User: The target is cytokinin riboside 5'-monophosphate phosphoribohydrolase.

Target sequence: MKICVYGAASSLIDNHYIEAGIELGKELAKRGHGLVFGGGSHGMMGALAEGAFEEKGYILGIIPEFFKEAGAEVSFKNCTEYIYTDTMRERKRELEENSNGFIITPGGIGTLDEFFEILTLKQLGRHNKPIAIYNIDGFFDELDAMMDKSIEKEFITHDCKELYSVFDNKEEMLEYLENYDEKDVDISKVKIR

Starting minibinder: NMYDNLSKDEKDAKGKRLDKAFNEFYGKAQKDEAAGELGDAAYYYQVEQEVQKQQKRLKEARN

The predicted pose of the binder on its target:
Amino acid sequence: MKICVYGAASSLIDNHYIEAGIELGKELAKRGHGLVFGGGSHGMMGALAEGAFEEKGYILGIIPEFFKEAGAEVSFKNCTEYIYTDTMRERKRELEENSNGFIITPGGIGTLDEFFEILTLKQLGRHNKPIAIYNIDGFFDELDAMMDKSIEKEFITHDCKELYSVFDNKEEMLEYLENYDEKDVDISKVKIR
Amino acid sequence: NMYDNLSKDEKDAKGKRLDKAFNEFYGKAQKDEAAGELGDAAYYYQVEQEVQKQQKRLKEARN
Repeated sequence: MKICVYGAASSLIDNHYIEAGIELGKELAKRGHGLVFGGGSHGMMGALAEGAFEEKGYILGIIPEFFKEAGAEVSFKNCTEYIYTDTMRERKRELEENSNGFIITPGGIGTLDEFFEILTLKQLGRHNKPIAIYNIDGFFDELDAMMDKSIEKEFITHDCKELYSVFDNKEEMLEYLENYDEKDVDISKVKIR
Repeated sequence: NMYDNLSKDEKDAKGKRLDKAFNEFYGKAQKDEAAGELGDAAYYYQVEQEVQKQQKRLKEARN
């Protein structure tokens, strides 16, 4: 598969997230999956790319055109291929279109923005690709609880929780992605009836 | 520290490259902000902040 991974690019995060990123990148490559990511060299995203590179994995970096001139100090150097984009909107689109599945790792506001965008697109039936949260040390427990609360209060439908899955274990997460059954998730059209 | 193993000359050269990168990403962010491209501006301000973190780590590694 080609798996897009979203996560932190900050170099100031705890080392155990860096180590988890390296091990996930290695495991993706060992299983024969390609990595698709934003092309950054730092943080968990840089660690992920390094792990995949060590295991000779396919790595697609989707980076802004501006990085050709200015990106040397912040771009991962060992991608297999690069796609260059003009805008952040185009970059998000290329990440989505070049991937068969998505992994969300711990990160900041940008990571959550990317998660909710791909989740919204799936809810609207714009894609039917697996979305997995890698819940390292329970990092996403409060987010998952807030989704449950939003369902309880009827701000979102209960079917929204069926659009993604949360995993503590990376092997179970990767098995989920590998075995994802493309059921018709355009349920909003069917369920309305 | 990721820079601890660099020689003095390598640290000096890296410092100049990081200073250049900072100015380029900051300038790109300001240009996008002035054009009303606030999503792109916010992204490039974040990249510039990562470069600042690297500048700080390099300064710490200089002794």

All structures and binding outcomes here are computed, not measured.

What happens on mutating the binder's lysine 28 to leucine, aspartate 40 to leucine and glutamate 50 to tyrosine?

Model: Lys28 touches target Phe66, while Asp40 and Glu50 hydrogen-bond to the target's Met88 backbone and Ser11, respectively. The variant underperforms the start in silico. It has no reliable pose; losing those hydrogen bonds may contribute.

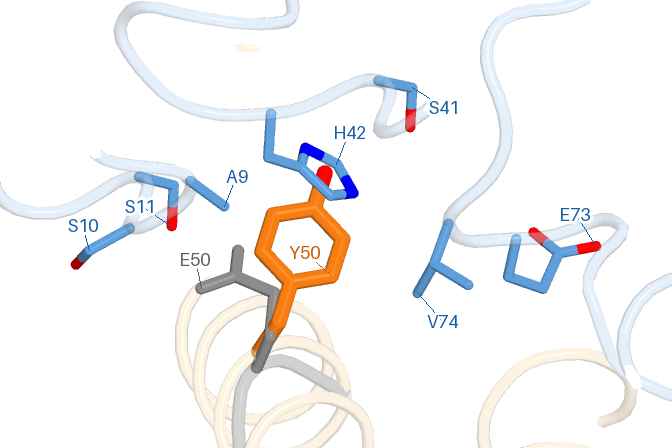
Glutamate 50 to tyrosine on the earlier pose, near target Ser11 and His42, with the old side chain gray, the new orange and target residues blue. Each close-up shows one of several predicted models, with close polar atoms joined by dashes; a bond that most other predictions lack is treated as absent in the text.

User: What about lysine 14 to isoleucine, phenylalanine 25 to proline and glutamate 50 to lysine?

Model: Lys14 forms a salt bridge with target Glu73, Phe25 nestles against target Phe66, Phe67, Ala70, Gly71 and Val74, and Glu50 bonds to target Ser11. This set is predicted to diminish binding. Its placement is uncertain. Proline could disrupt the first helix, though the charge changes may also matter.

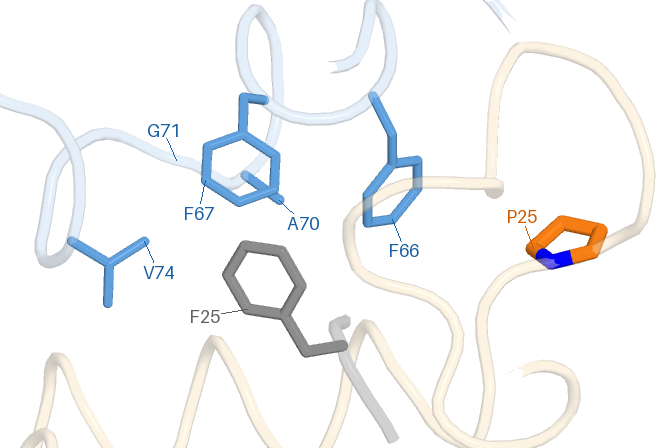
Phenylalanine 25 to proline on the earlier pose, beside target Phe66 and Phe67.

User: And arginine 17 to leucine with leucine 18 to isoleucine?

Model: Both original residues lean on target Glu73, with Arg17 forming a salt bridge. The pair comes out behind in the prediction. No dependable pose emerges, perhaps because leucine cannot pair with that charge.

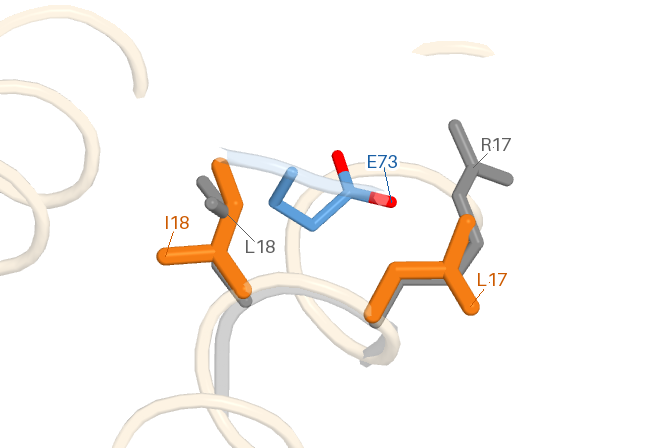
Arginine 17 to leucine and leucine 18 to isoleucine on the earlier pose, by target Glu73.

User: Arginine 17 to tyrosine, alone?

Model: This replaces the same partner of target Glu73, and the variant is less likely to bind, by the model. Its pose is unresolved, suggesting that an aromatic ring cannot substitute for the positive charge.

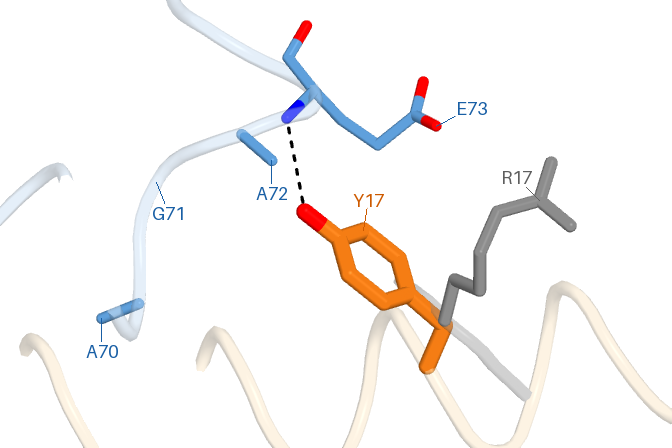
Arginine 17 to tyrosine, near target Glu73.

User: Arginine 17 to asparagine, leucine 18 to serine and glutamate 50 to phenylalanine?

Model: The first two contact target Glu73, and Glu50 meets target Ser10, Ser11 and His42. The combination underperforms in silico. The model cannot place it reliably, possibly because both patches lose partners.

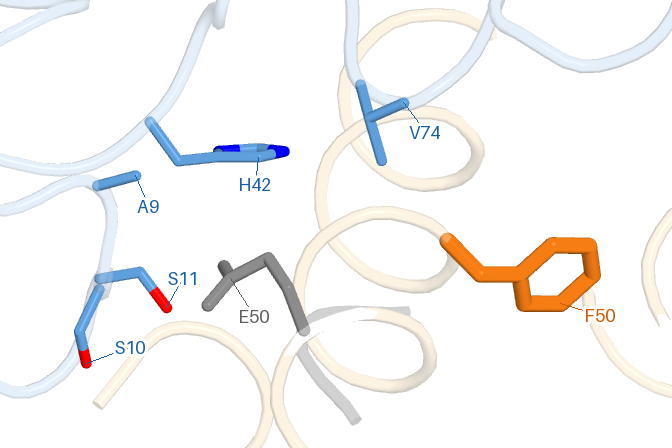
Glutamate 50 to phenylalanine on the earlier pose, near target Ser10, Ser11 and His42.

User: How about asparagine 23 to aspartate?

Model: Asn23 has no lasting contact with the target. The prediction is essentially unchanged, so the start remains the best design so far. Aspartate makes no steady contact either, which probably explains this.

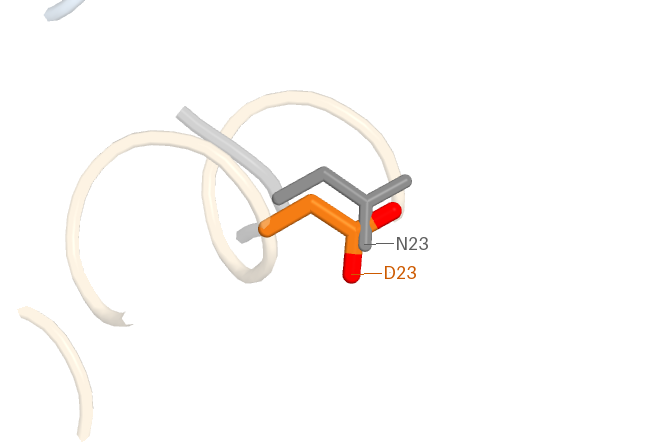
Asparagine 23 to aspartate, with no target residue nearby.

User: Lysine 53 to aspartate?

Model: Lys53, on the second helix, hydrogen-bonds to target Ser10 and touches target Leu12. The mutation is predicted to boost binding and is kept. Asp53 retains both contacts. Binder Gln54 gains hydrogen bonds to target His42 and the Glu73 backbone, while binder Tyr43 and Glu50 lose theirs, so the contacts give no clear explanation.

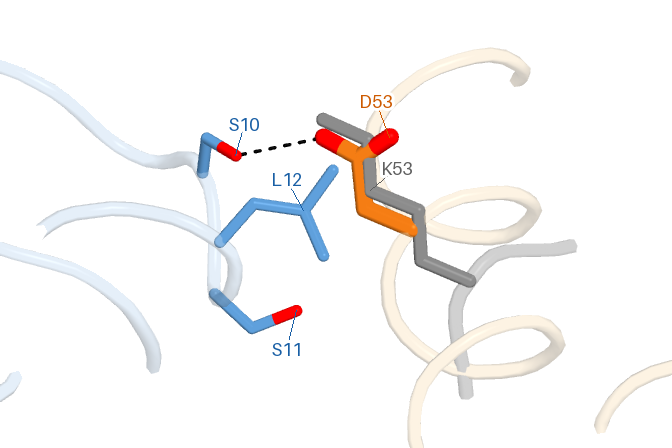
Lysine 53 to aspartate, beside target Ser10 and Leu12.

User: Valine 51 to tryptophan?

Model: Val51 only grazes target Val74. This variant falls far behind the best design so far in the prediction. It has no trustworthy pose, and the bulky ring probably lacks room.

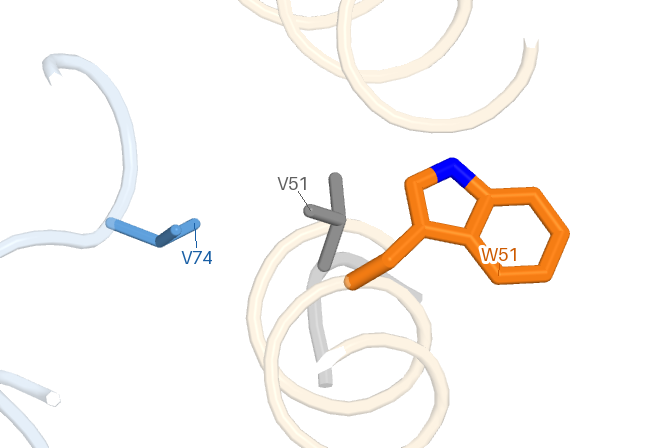
Valine 51 to tryptophan, near target Val74.

User: What does glycine 39 to glutamate do?

Model: Gly39 just brushes target Met88. The variant outperforms in silico and becomes the best design so far. Glu39 rests on Met88 and forms salt bridges with target Arg89 and Lys92, apparently outweighing repulsion from the target's nearby Asp113.

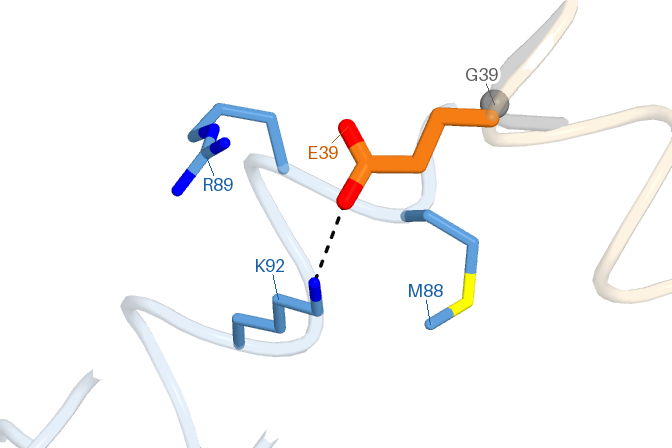
Glycine 39 to glutamate, with target Met88, Arg89 and Lys92.

User: Tyrosine 3 to threonine?

Model: Tyr3, in a loop, lightly touches target His42. The model rates this variant less likely to bind. Thr3 makes no stable contact, binder Met2 leaves His42, and binder Lys14 and Ala21 lose target Glu73. Tyrosine may help position this end of the binder.

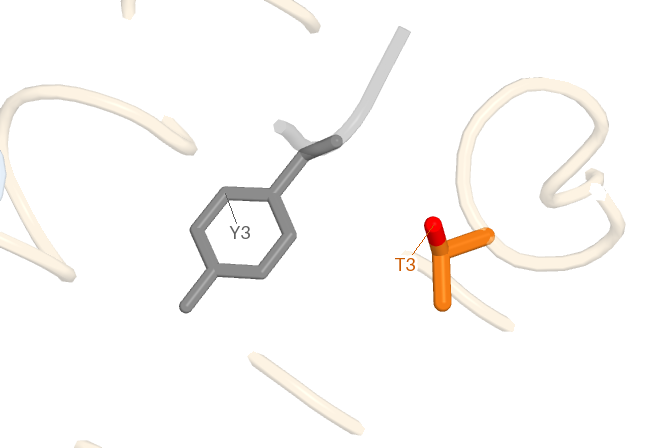
Tyrosine 3 to threonine, with the old binder on the new pose and no target residue nearby.

User: Glutamate 24 to alanine, glutamine 54 to leucine and arginine 57 to leucine?

Model: Glu24 touches target Ala70. Gln54 hydrogen-bonds to target His42 and Glu73, and Arg57 to the target backbone at Ser11 and Leu12. The trio comes out ahead in the prediction and carries forward. Ala24 now meets target Phe66, Leu54 lies against His42, and Leu57 against Ser11 and Leu12. Nonpolar packing may suit these surfaces, but no single mutation can be credited.

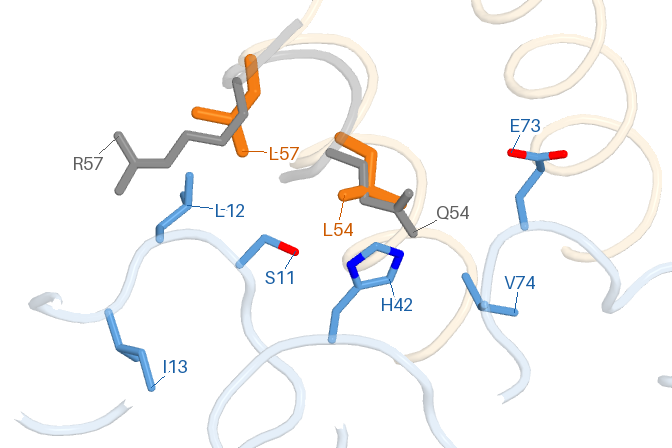
Glutamine 54 to leucine and arginine 57 to leucine, near target Ser11, Leu12 and His42.

User: Tyrosine 43 to tryptophan?

Model: Tyr43 sits among target Pro64, Phe67, Met88 and Arg91, and in this design hydrogen-bonds to that arginine. The swap is predicted to diminish binding. Trp43 keeps only the packing with Met88 and Arg91, suggesting that the larger ring fits poorly.

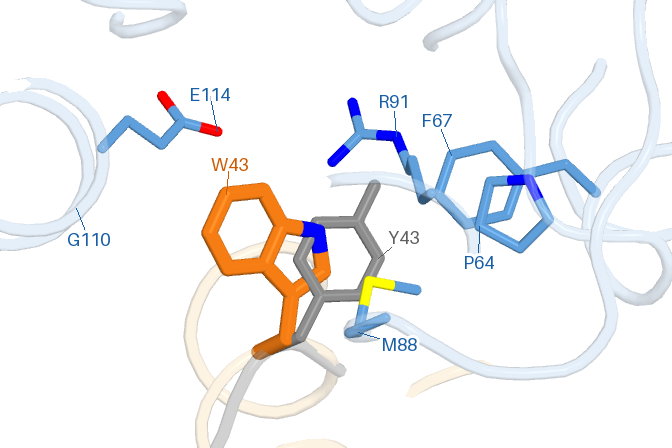
Tyrosine 43 to tryptophan, among target Pro64, Phe67, Met88 and Arg91.

User: Phenylalanine 25 to tryptophan with glutamate 39 to lysine?

Model: Phe25 covers the patch around target Phe66 and Phe67, and Glu39 pairs with target Lys92. The variant underperforms badly in silico. With no credible pose, crowding at position 25 and repulsion at 39 are both plausible.

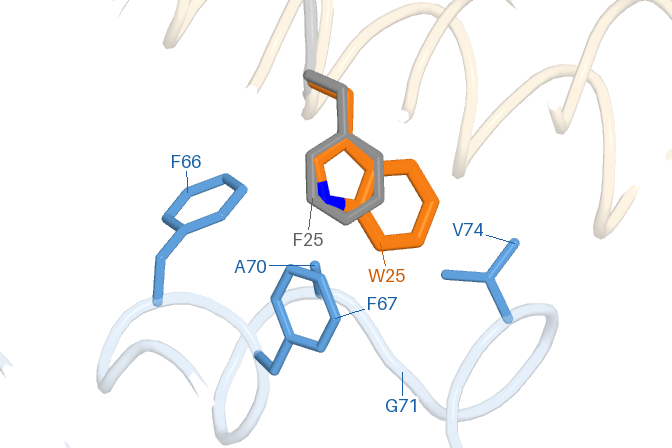
Phenylalanine 25 to tryptophan, by target Phe66, Phe67 and Val74.

User: Tyrosine 44 to phenylalanine, aspartate 53 to proline and leucine 57 to serine?

Model: Tyr44 contacts target Phe66 and Phe67, and the other two touch target Leu12. Together the mutations come out behind in the prediction. Phe44 keeps its partners and adds target Pro64, and Pro53 still reaches Leu12, but Ser57 loses contact. That loss or proline's strain on the helix could be responsible.

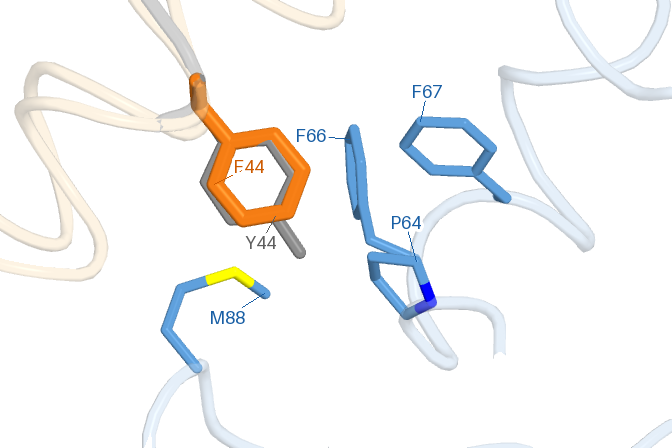
Tyrosine 44 to phenylalanine, near target Pro64, Phe66 and Phe67.

User: Alanine 21 to glycine, glutamate 39 to arginine and aspartate 53 to glutamate?

Model: Ala21 skims target Ala70, Glu39 pairs with target Lys92, and Asp53 touches target Leu12. By the model, this variant is far less likely to bind. It finds no convincing pose. A positive residue at 39 is again suspect, though glycine may also loosen the first helix.

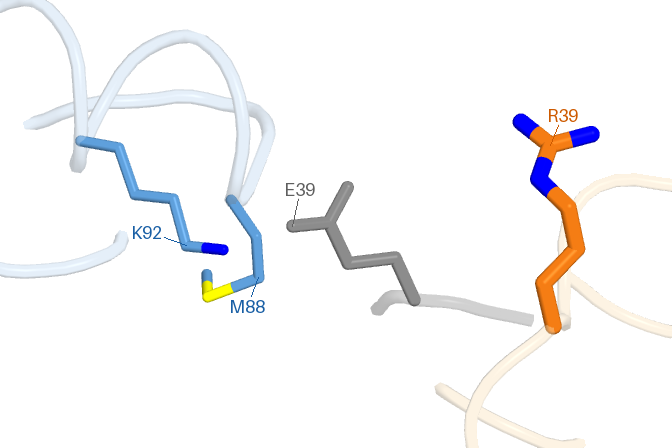
Glutamate 39 to arginine on the earlier pose, beside target Met88 and Lys92.

User: Tyrosine 43 to phenylalanine, aspartate 53 to glutamate and leucine 54 to methionine?

Model: Their target partners include Arg91, Leu12 and His42, respectively. The prediction comes out about level, so the best design so far stays. Phe43 preserves the packing without the hydrogen bond, Glu53 adds hydrogen bonds to target Ser10 and Ser11, and Met54 keeps His42. Either the tyrosine hydroxyl matters little, or gains and losses cancel.

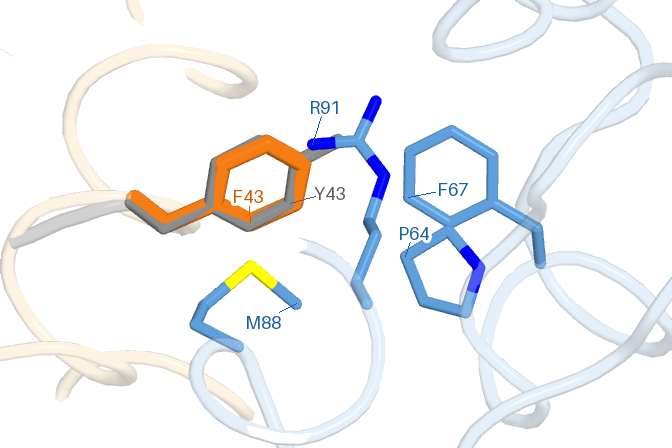
Tyrosine 43 to phenylalanine, among target Pro64, Phe67, Met88 and Arg91.

User: Alanine 24 to methionine with glutamate 48 to alanine?

Model: Ala24 touches target Phe66, while Glu48 has no persistent target partner. The pair is predicted to boost binding, and both are kept. Met24 spans target Phe66, Glu69 and Ala70, whereas Ala48 makes no steady contact. Methionine's longer reach is a likely reason, although its effect is not isolated.

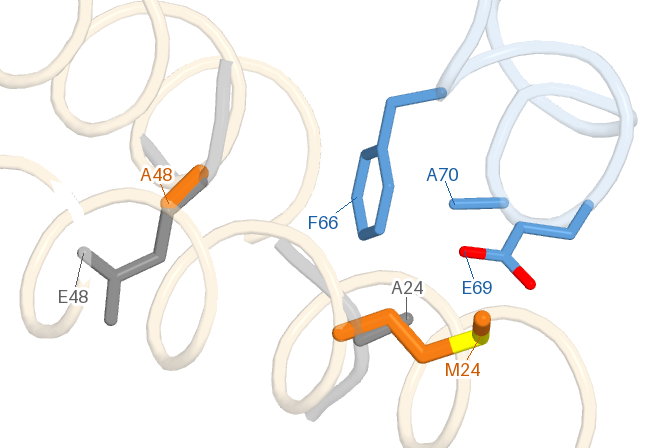
Alanine 24 to methionine and glutamate 48 to alanine, with target Phe66, Glu69 and Ala70.

User: Tyrosine 44 to glutamate?

Model: Tyr44 lies against target Phe66 and Phe67. This variant underperforms in silico. Glu44 loses both contacts, although binder Glu50 picks up target Ala9. A carboxylate is probably a poor match for that aromatic surface.

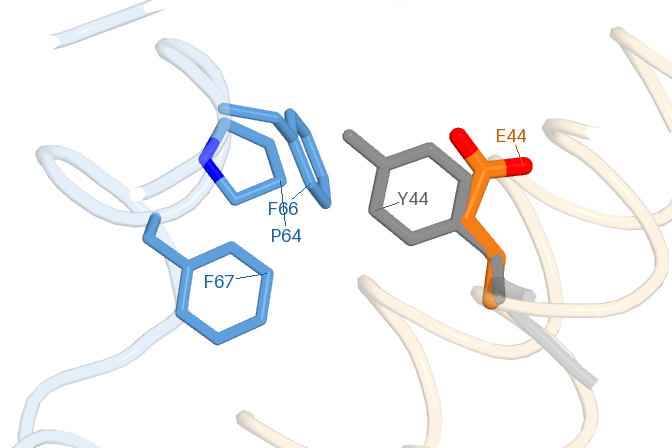
Tyrosine 44 to glutamate, near target Phe66 and Phe67.

User: Where does that leave the design?

Model: The best design overall is: NMYDNLSKDEKDAKGKRLDKAFNMFYGKAQKDEAAGELEDAAYYYQVAQEVQDLQKLLKEARN

It carries Met24, Glu39, Ala48, Asp53, Leu54 and Leu57, and comes out far ahead of the start in the prediction, with a confidently modelled interface.

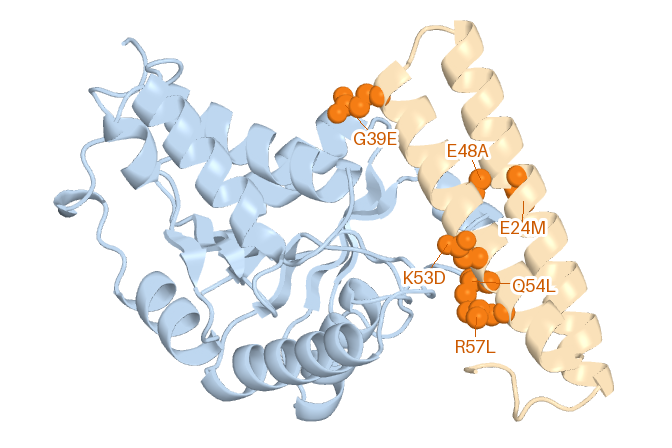
The final complex, with the target pale blue, the binder pale orange and side chains that differ from the start as orange spheres.

User: What does this target want from a binder?

Model: The predictions favor nonpolar cover for target Phe66 and Phe67, supplied by binder Phe25, Tyr43 and Tyr44, with Met24 alongside. They also favor matched charges: binder Lys14 and Arg17 facing target Glu73, and binder Glu39 facing target Lys92. Binder Asp40 hydrogen-bonds to the target's Met88 backbone. Further along the second helix, the favored design has leucine at 54 against target His42, and aspartate at 53 and leucine at 57 against target Leu12.

The predictions argue against replacing binder Arg17 or Tyr3, and against tryptophan at 43 or 51 or glutamate at 44. Positive charge at 39, replacements for Phe25 or Glu50, and prolines within the helices also look risky, though that evidence comes only from combined mutations.